Mutational Analysis of an Antibody Fv Modelled Against a Bacterial NlpC/P60 Family Protein

The target, a bacterial NlpC/P60 family protein, had the sequence: MQAVEGAKVDYKDDFSNVRPGDLLFFGEKKISHVAISLGGKDYIHQSGDVHINSFDPNTQNYNEKNHKKLKAVRRFF

The starting antibody Fv had the sequences: VH: EVQLQQSGAELVKPGASVKLSCKASGYTSTFSSIHWVKQRPGRGLEWIGRILELFGIVKYNEKFKSKATLTVDKPSSTAYMQLSSLTSEDSAVYYCARQELFSPDFEFYWGQGTTLTVSS VL: QAVVTQESALTTSPGETVTLTCRSSTGADDDDFFANWVQEKPDHLFTGLIGGFLNRIPGVPARFSGSLIGNKAALTITGAQTEDEAIYFCALLVNPVTVFGGGTKLTVL

Here is the predicted structure of the unmutated complex.
């Protein structure tokens, strides 16, 4: 019953279901990169340095490469 | 590499509380998940819960929700587990295991364990 | 509540290939996650072997590999060594918690 809270998050196109602390998994054939959600479309990750990026294409910190590679959002907390 | 140092062995009386610690050293980040695990002889490993260091958000095994409280002190890279209302069933070795969330391999680094003895 | 089942004991010989398995009573339900595998040697020495995406943890000998066989997670030791004698635990994500198996004692004779 509570499996949905501890597992997959249906983030839809607007990311309205994504909460701070959700984990974002990026890759093509296999997962190669992970981020922590700050809630909604904003996330923190490490690519060399620590960065905050967004899935909102109208922001200056939009990362199209990561957006195209987003494979899953999971809630472990 | 990350190394975890857990607090020393504890001998406590039933009904008391104890706070166990797990300090990370070496190359560390605030982007980890710290897990706590209980081991009793012949009983395998029981997962107690995990805490996301960045936000202090905790997921508990239902069995341990009223027994354990997980916290973290980010400046010192130290995770804590408090166990309350101790009984002989709480006598065990307790491990912390740190998972670096931005590591490509999702590596776990294990502490050396803390032995808790609850004696009447 | 979910139970994770492992073989209680297995015996092999140096140079042989052995496969340890790990299964949830409720089935595997994460598309991108598999078992984490951990080795326990005497005096509670725990060493991670396989991470959540079947990746071998750096420093772990190449003879260790993780896989999914049917609805079971598997740890395969290709060419077992005498120093591989240990207890092996798997941990499965069984929503919403992580569940450990009871451990497999591997004997290498």
């Amino acid at each position: 019953m509570q499996a949905v809270e501890g597992a997959k998050v249906d983030y839809k196109d607007d990311f309205s279901n994504v909460r701070p602390g959700d984990l974002l998994f990026f890759g093509e054939k296999k997962i190669s990169h992970v981020a922590i959600s700050l809630g909604g479309k904003d996330y923190i990750h490490q690519s060399g340095d620590v960065h905050i990026n967004s899935f909102d294409p109208n922001t200056q910190n939009y990362n199209e490469k990561n957006h195209k590679k987003l494979k899953a959002v999971r809630r472990f907390f | 590499e990350v190394q975890l140092q857990q607090s020393g062995a504890e001998l406590v009386k039933p009904g008391a509380s104890v706070k166990l610690s797990c300090k990370a050293s070496g190359y560390t980040s605030t982007f980890s998940s710290i897990h706590w695990v209980k081991q009793r002889p012949g009983r395998g490993l029981e997962w107690i819960g995990r805490i996301l260091e960045l936000f202090g958000i905790v997921k508990y095994n239902e069995k341990f929700k009223s027994k354990a409280t997980l916290t973290v002190d980010k400046p010192s890279s130290t995770a804590y587990m408090q166990l309350s209302s101790l009984t002989s069933e709480d006598s065990a070795v307790y491990y912390c295991a740190r998972q670096e969330l931005f590591s490509p391999d999702f590596e776990f680094y294990w502490g050396q364990g803390t032995t808790l003895t609850v004696s009447s | 509540q979910a139970v994770v089942t492992q073989e209680s004991a297995l015996t092999t010989s140096p140079g042989e290939t052995v496969t340890l398995t790990c299964r949830s009573s409720t089935g595997a339900d994460d598309d991108d996650f598999f078992a984490n595998w951990v080795q326990e040697k005497p005096d509670h020495l725990f060493t991670g072997l396989i991470g959540g995406f079947l990746n071998r943890i750096p420093g772990v000998p190449a003879r260790f590999s993780g896989s999914l066989i049917g609805n079971k997670a598997a740890l395969t030791i290709t060419g077992a060594q005498t120093e591989d004698e240990a207890i092996y635990f798997c941990a499965l994500l069984v929503n919403p918690v992580t569940v450990f198996g009871g451990g497999t004692k591997l004997t290498v004779l």

Binder residues are prefixed H: or L: for the heavy or light chain, and target residues have no prefix. Numbering is sequential along each chain and follows no antibody scheme. Every structure and binding outcome was computed, and none was measured.

The site was largely hydrophobic, comprising the strand residues G21, L23, F25, V34, I36, I44 and V50 and the loop residues P20, I31, F76 and F77. In the starting model, the heavy chain covered most of this surface. The light chain reached A7, F25, I31 and F76, and formed a salt bridge with R74.

In the first trial, H:L54R and L:D30G together produced a large loss in predicted binding. H:L54, in CDR-H2, had packed against I36, while L:D30, in CDR-L1, had supplied the salt bridge to R74. The variant could not be placed reliably on the target. A charge beside isoleucine and the removal of an ion pair were both plausible costs, but their effects could not be separated.

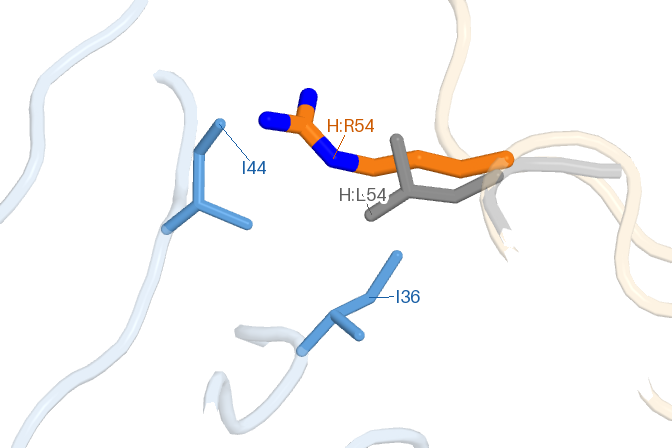
H:L54R near target I36 and I44, with the variant laid onto the earlier pose, the old side chain gray, the new one orange and target residues blue. Throughout, dashed lines are the polar contacts of just the one model drawn; some don't hold up in repeat predictions, and the text doesn't count them.

Predicted affinity for the variant carrying H:K59H and L:D31Q fell sharply. Lysine and histidine alike only grazed F76 and F77 from CDR-H2, and neither aspartate nor glutamine at L:31 held a steady contact. The contacts did not explain the loss.

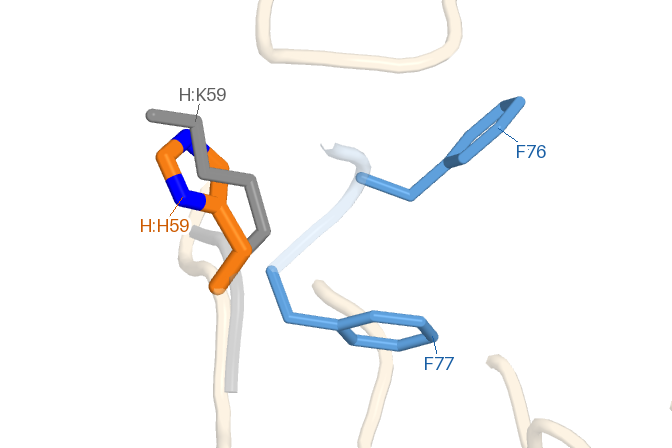
H:K59H with target F76 and F77.

H:R50D with H:L54V left the modelled hold on the target much looser than in the best design so far. H:R50, in CDR-H2, had hydrogen-bonded to the backbone of F76 and lain against F76 and F77. No dependable pose emerged. Aspartate is short and cannot donate that hydrogen bond, and valine may have fallen short of I36, so either mutation could have contributed.

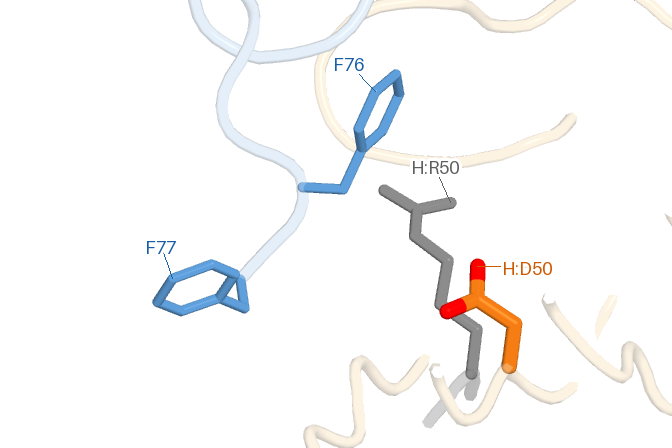
H:R50D with target F76 and F77.

Evaluation of H:L52F with L:D31S suggested far poorer predicted binding. H:L52 had sat among G21, I36 and F77, whereas L:D31 had no stable partner. The variant's position on the target was uncertain. An aromatic ring may have crowded the space occupied by leucine, although the light-chain mutation could not be excluded.

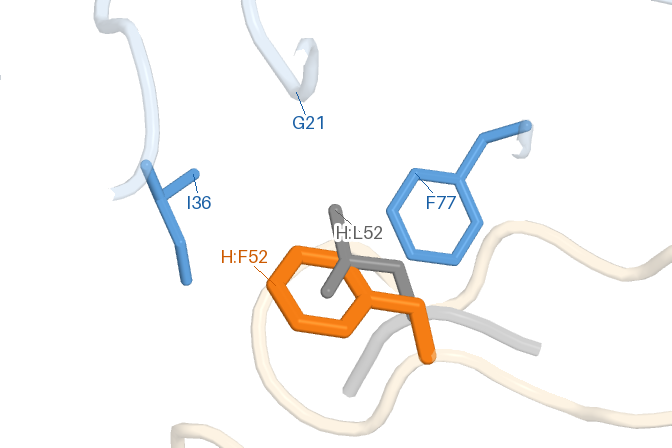
H:L52F with target G21, I36 and F77.

For H:L52I, again paired with L:D31S, much weaker binding was computed, once more without a reliable pose. Isoleucine matches leucine in size but branches nearer the backbone, so bulk alone could not account for both results. Either the space among G21, I36 and F77 was selective for shape, or the shared L:D31S was costly.

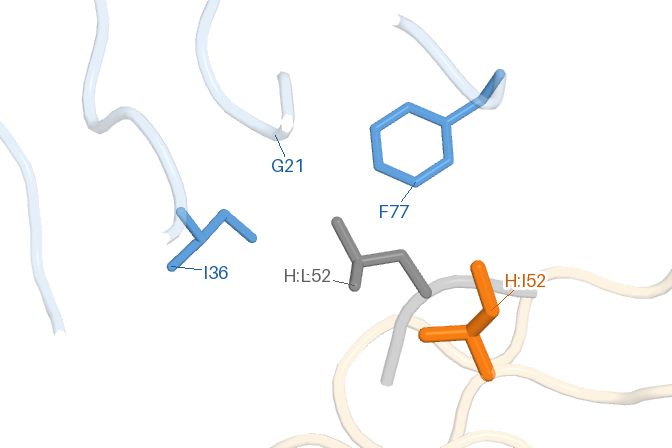
H:L52I with target G21, I36 and F77.

Introduced together, H:I51V, H:F55E, H:L101Y and L:D30Y produced a large predicted loss in binding. In CDR-H3, tyrosine at H:101 kept the contact with L23 and added F76 and F77. However, H:E55 lost the packing of phenylalanine on P20 and G21, H:V51 lost a marginal contact with F77, and L:Y30 gave up the bridge to R74. The pose shifted, moving H:F31 from I44 and V50 to L23 and F77 and pairing H:R50 with E5. The new contacts apparently did not compensate for the old.

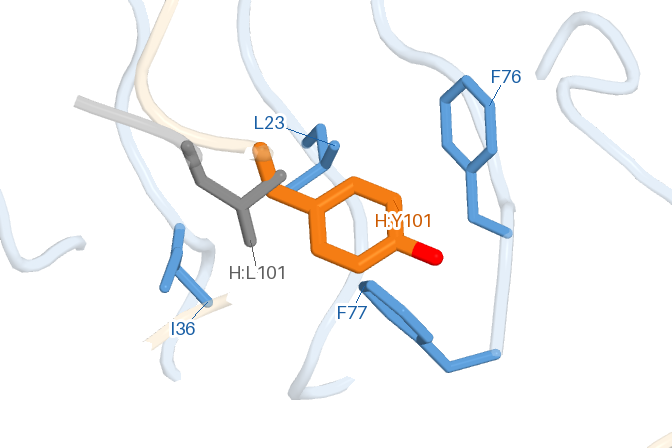
H:L101Y with target L23, I36, F76 and F77.

Predicted affinity rose with L:D29N and L:D30T, and this variant became the best design so far. Neither new residue contacted the target steadily, but the bridge to R74 passed from L:D30 to L:D31. L:F33 gained packing on L23 and H:K59 on F77, while H:F106 left F25. Removing two charges from an acidic stretch may have let CDR-L1 settle differently while still offering R74 a carboxylate.

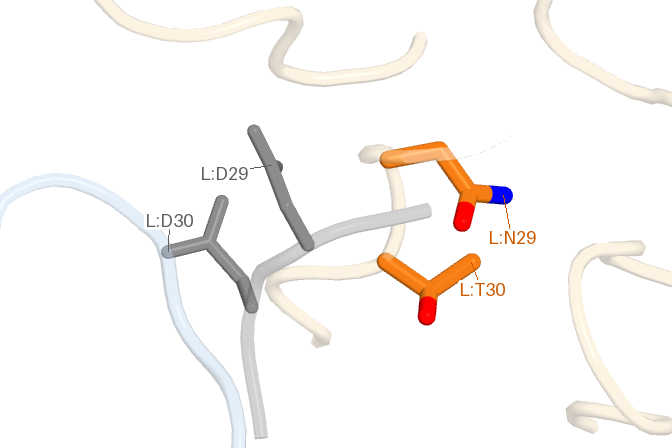
L:D30T and L:D29N, with the old binder laid onto the new pose and no target residue close enough to be drawn.

H:F106I with L:D31Q loosened the predicted hold on the target. The smaller isoleucine in CDR-H3 scarcely reached V34, on which phenylalanine had packed, and glutamine reduced the R74 salt bridge to a hydrogen bond. L:N95 gained a hydrogen bond to the A7 backbone, but H:S33 left F77 and L:F33 left L23. Both reduced packing and the missing charge were credible causes.

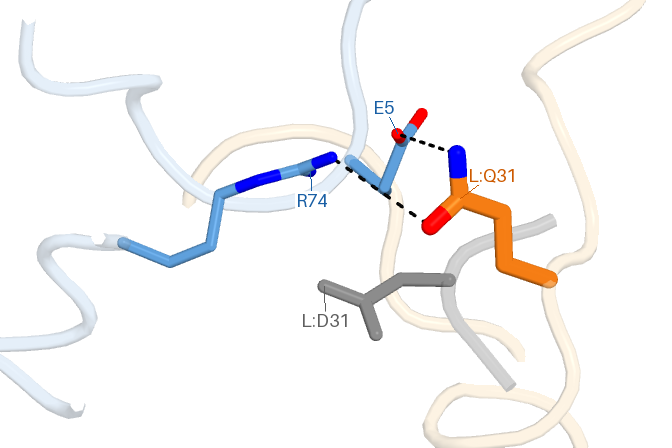
L:D31Q with target E5 and R74, the old binder laid onto the new pose.

Modelling H:F102Y with L:F34H suggested essentially unchanged binding, and the variant was not retained. H:F102 had touched V34, A35, I36, H45 and Q46, of which tyrosine kept only Q46. Histidine at L:34 exchanged packing on F76 for a glancing contact with E5. The pose shifted, bringing H:F31 onto H45 and Q46 and H:P104 onto I31, which may have offset the losses.

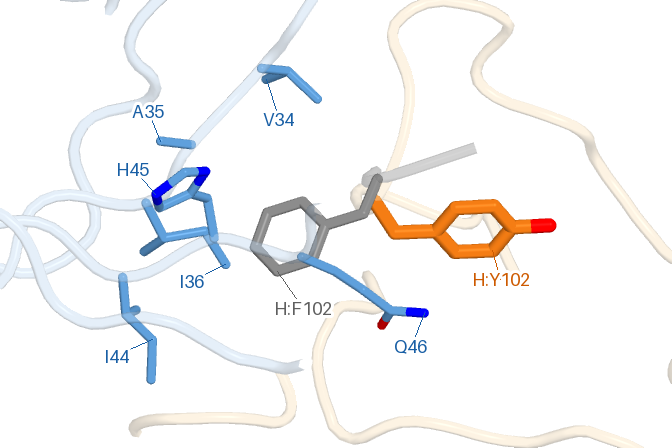
H:F102Y with target V34, A35, I36, I44, H45 and Q46.

The combination of H:R50K and H:L54F was computed to bind much more weakly. Lysine preserved the hydrogen bond to F76 and the packing on F76 and F77, while phenylalanine at H:54 touched I44 instead of I36. H:L52 also lost I36, H:S33 lost F77 and L:F33 lost L23, although H:F106 regained F25. Poorer coverage of I36 may have mattered, as may the loss of arginine's flat guanidinium group beside aromatic rings.

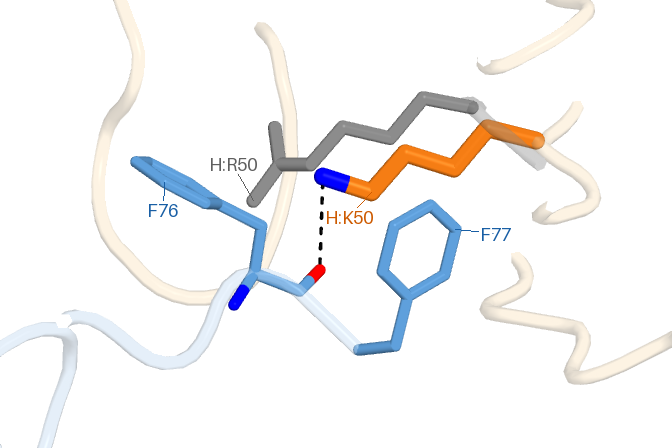
H:R50K with target F76 and F77.

Applied to the best design so far, H:L52W, H:L54A, H:F102Y and L:F33V produced a large loss in predicted binding. The three original heavy-chain residues had all touched I36, and L:F33 had packed on L23, F25 and F76. No trustworthy pose was obtained. H:F102Y had been tolerated in another combination, which cast more suspicion on the bulky tryptophan and the two shortened side chains, without identifying a single cause.

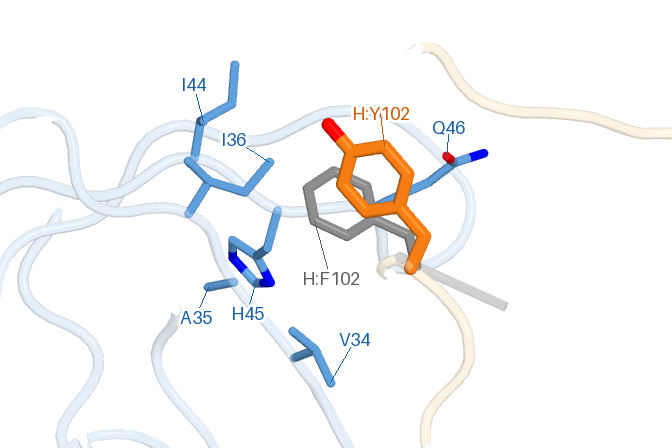
H:F102Y with target V34, A35, I36, I44, H45 and Q46.

With L:P96R and L:T98D in CDR-L3, predicted affinity went up, and both mutations were carried forward. Proline had made no steady contact, whereas arginine packed against A7 and R75, despite the like charge of the latter. L:98 remained out of contact. H:P104 gained I31, S32 and V34, while H:S33 lost F77, H:L52 lost I36 and H:F102 lost V34. The reach of arginine may have outweighed the repulsion, although the aspartate could also have helped indirectly.

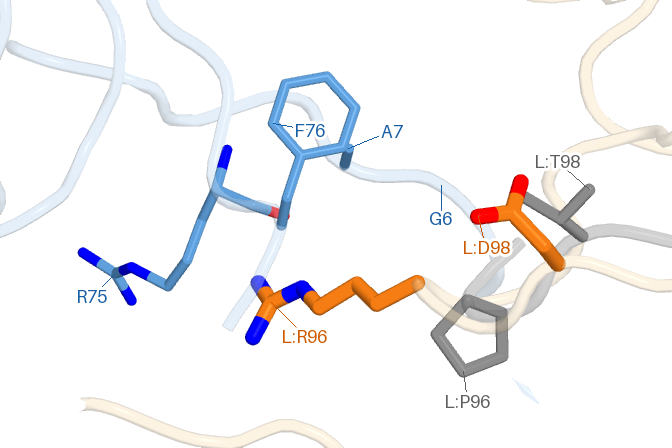
L:P96R and L:T98D with target G6, A7, R75 and F76.

H:F55I, H:F108Q, L:N29V and L:D31E tightened the modelled hold on the target, giving a new best design so far. Isoleucine at H:55 kept P20 but relinquished G21 and L38. H:108 touched nothing steadily before or after, and faint contacts of L:29 with E5 and G6, and of L:31 with K8, disappeared. Any benefit therefore seemed indirect: H:L52 recovered I36, and L:D32 formed a salt bridge with K8. No one mutation could be credited.

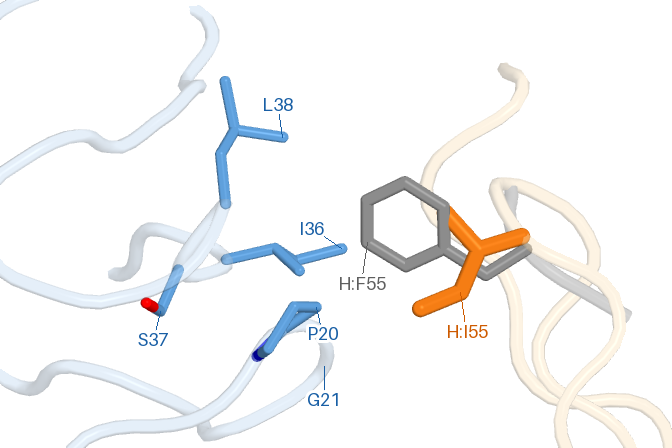
H:F55I with target P20, G21, I36, S37 and L38.

Assessment of H:F31L, H:P104F, L:F34W and L:R96S pointed to far poorer predicted binding. Leucine at H:31, in CDR-H1, kept I36, I44 and H45 but lost Q46 and V50. The larger residues at H:104 and L:34 lost V34 and R74, respectively. Serine at L:96 hydrogen-bonded to the backbone of A7 and R75, in place of arginine's packing on those residues and F77. L:D32 also lost its bridge to K8, and L:F53 left I31. The decline probably reflected a poorer fit at several points.

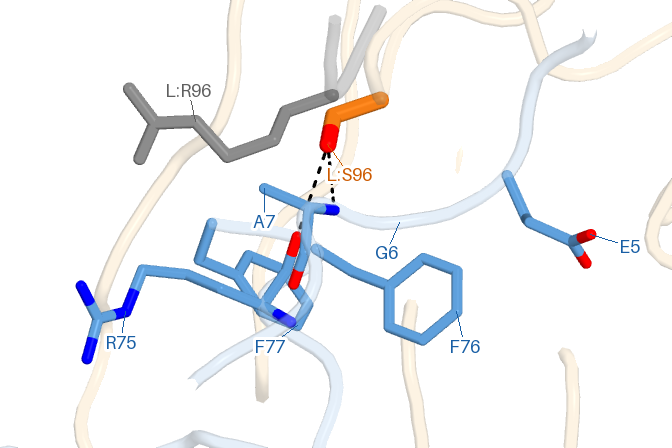
L:R96S with target E5, G6, A7, R75, F76 and F77.

For L:D32E with L:N95L, computed binding was about the same, and neither mutation was kept. Aspartate had bridged both K8 and R74. The longer glutamate bridged only R74, while packing on V4 and K8. Leucine at L:95 replaced a slight contact with G6 by packing on A3, and L:F33 gained V4. Added nonpolar contact may have balanced the lost ion pair.

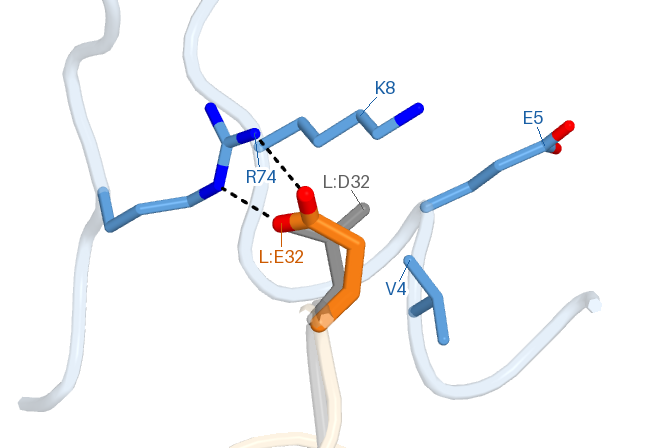
L:D32E with target V4, E5, K8 and R74.

The best design overall differed from the start by H:F55I, H:F108Q, L:D29V, L:D30T, L:D31E, L:P96R and L:T98D. It had a confidently modelled interface and was predicted to bind far better.

Its sequences were: VH: EVQLQQSGAELVKPGASVKLSCKASGYTSTFSSIHWVKQRPGRGLEWIGRILELIGIVKYNEKFKSKATLTVDKPSSTAYMQLSSLTSEDSAVYYCARQELFSPDFEQYWGQGTTLTVSS VL: QAVVTQESALTTSPGETVTLTCRSSTGAVTEDFFANWVQEKPDHLFTGLIGGFLNRIPGVPARFSGSLIGNKAALTITGAQTEDEAIYFCALLVNRVDVFGGGTKLTVL

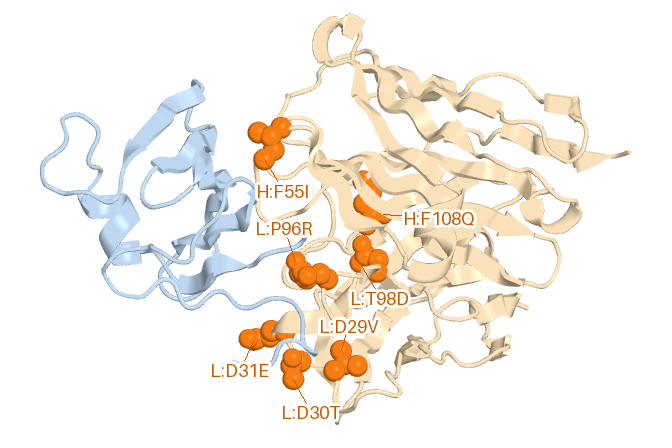
The final complex, with the target pale blue, the binder pale orange and side chains that differ from the start as orange spheres.

The predictions favored closely fitted hydrophobic coverage of this target. H:F31 spanned I36, I44, H45, Q46 and V50, and leucines at H:52 and H:54 completed the cover of I36. H:I55 met P20, H:L101 met L23, and the compact H:P104 lay on I31, S32 and V34. Aromatic side chains at H:106, L:34 and L:53 gathered around F25. F76 and F77 were met by H:R50, with its backbone hydrogen bond, supported by H:I57, H:K59 and L:L93.

At the margins, the models favored a long side chain at L:96 against A7, R75 and F77, and a CDR-L1 carboxylate for R74. That carboxylate could come from more than one position, and at L:32 it also reached K8. Variants that replaced H:R50, H:L52 or H:L54, shortened H:F31 or H:F106, or put a charge at H:55 all had weaker predicted binding. The predictions thus argued against such changes, with the reservation that each was tested only alongside other mutations.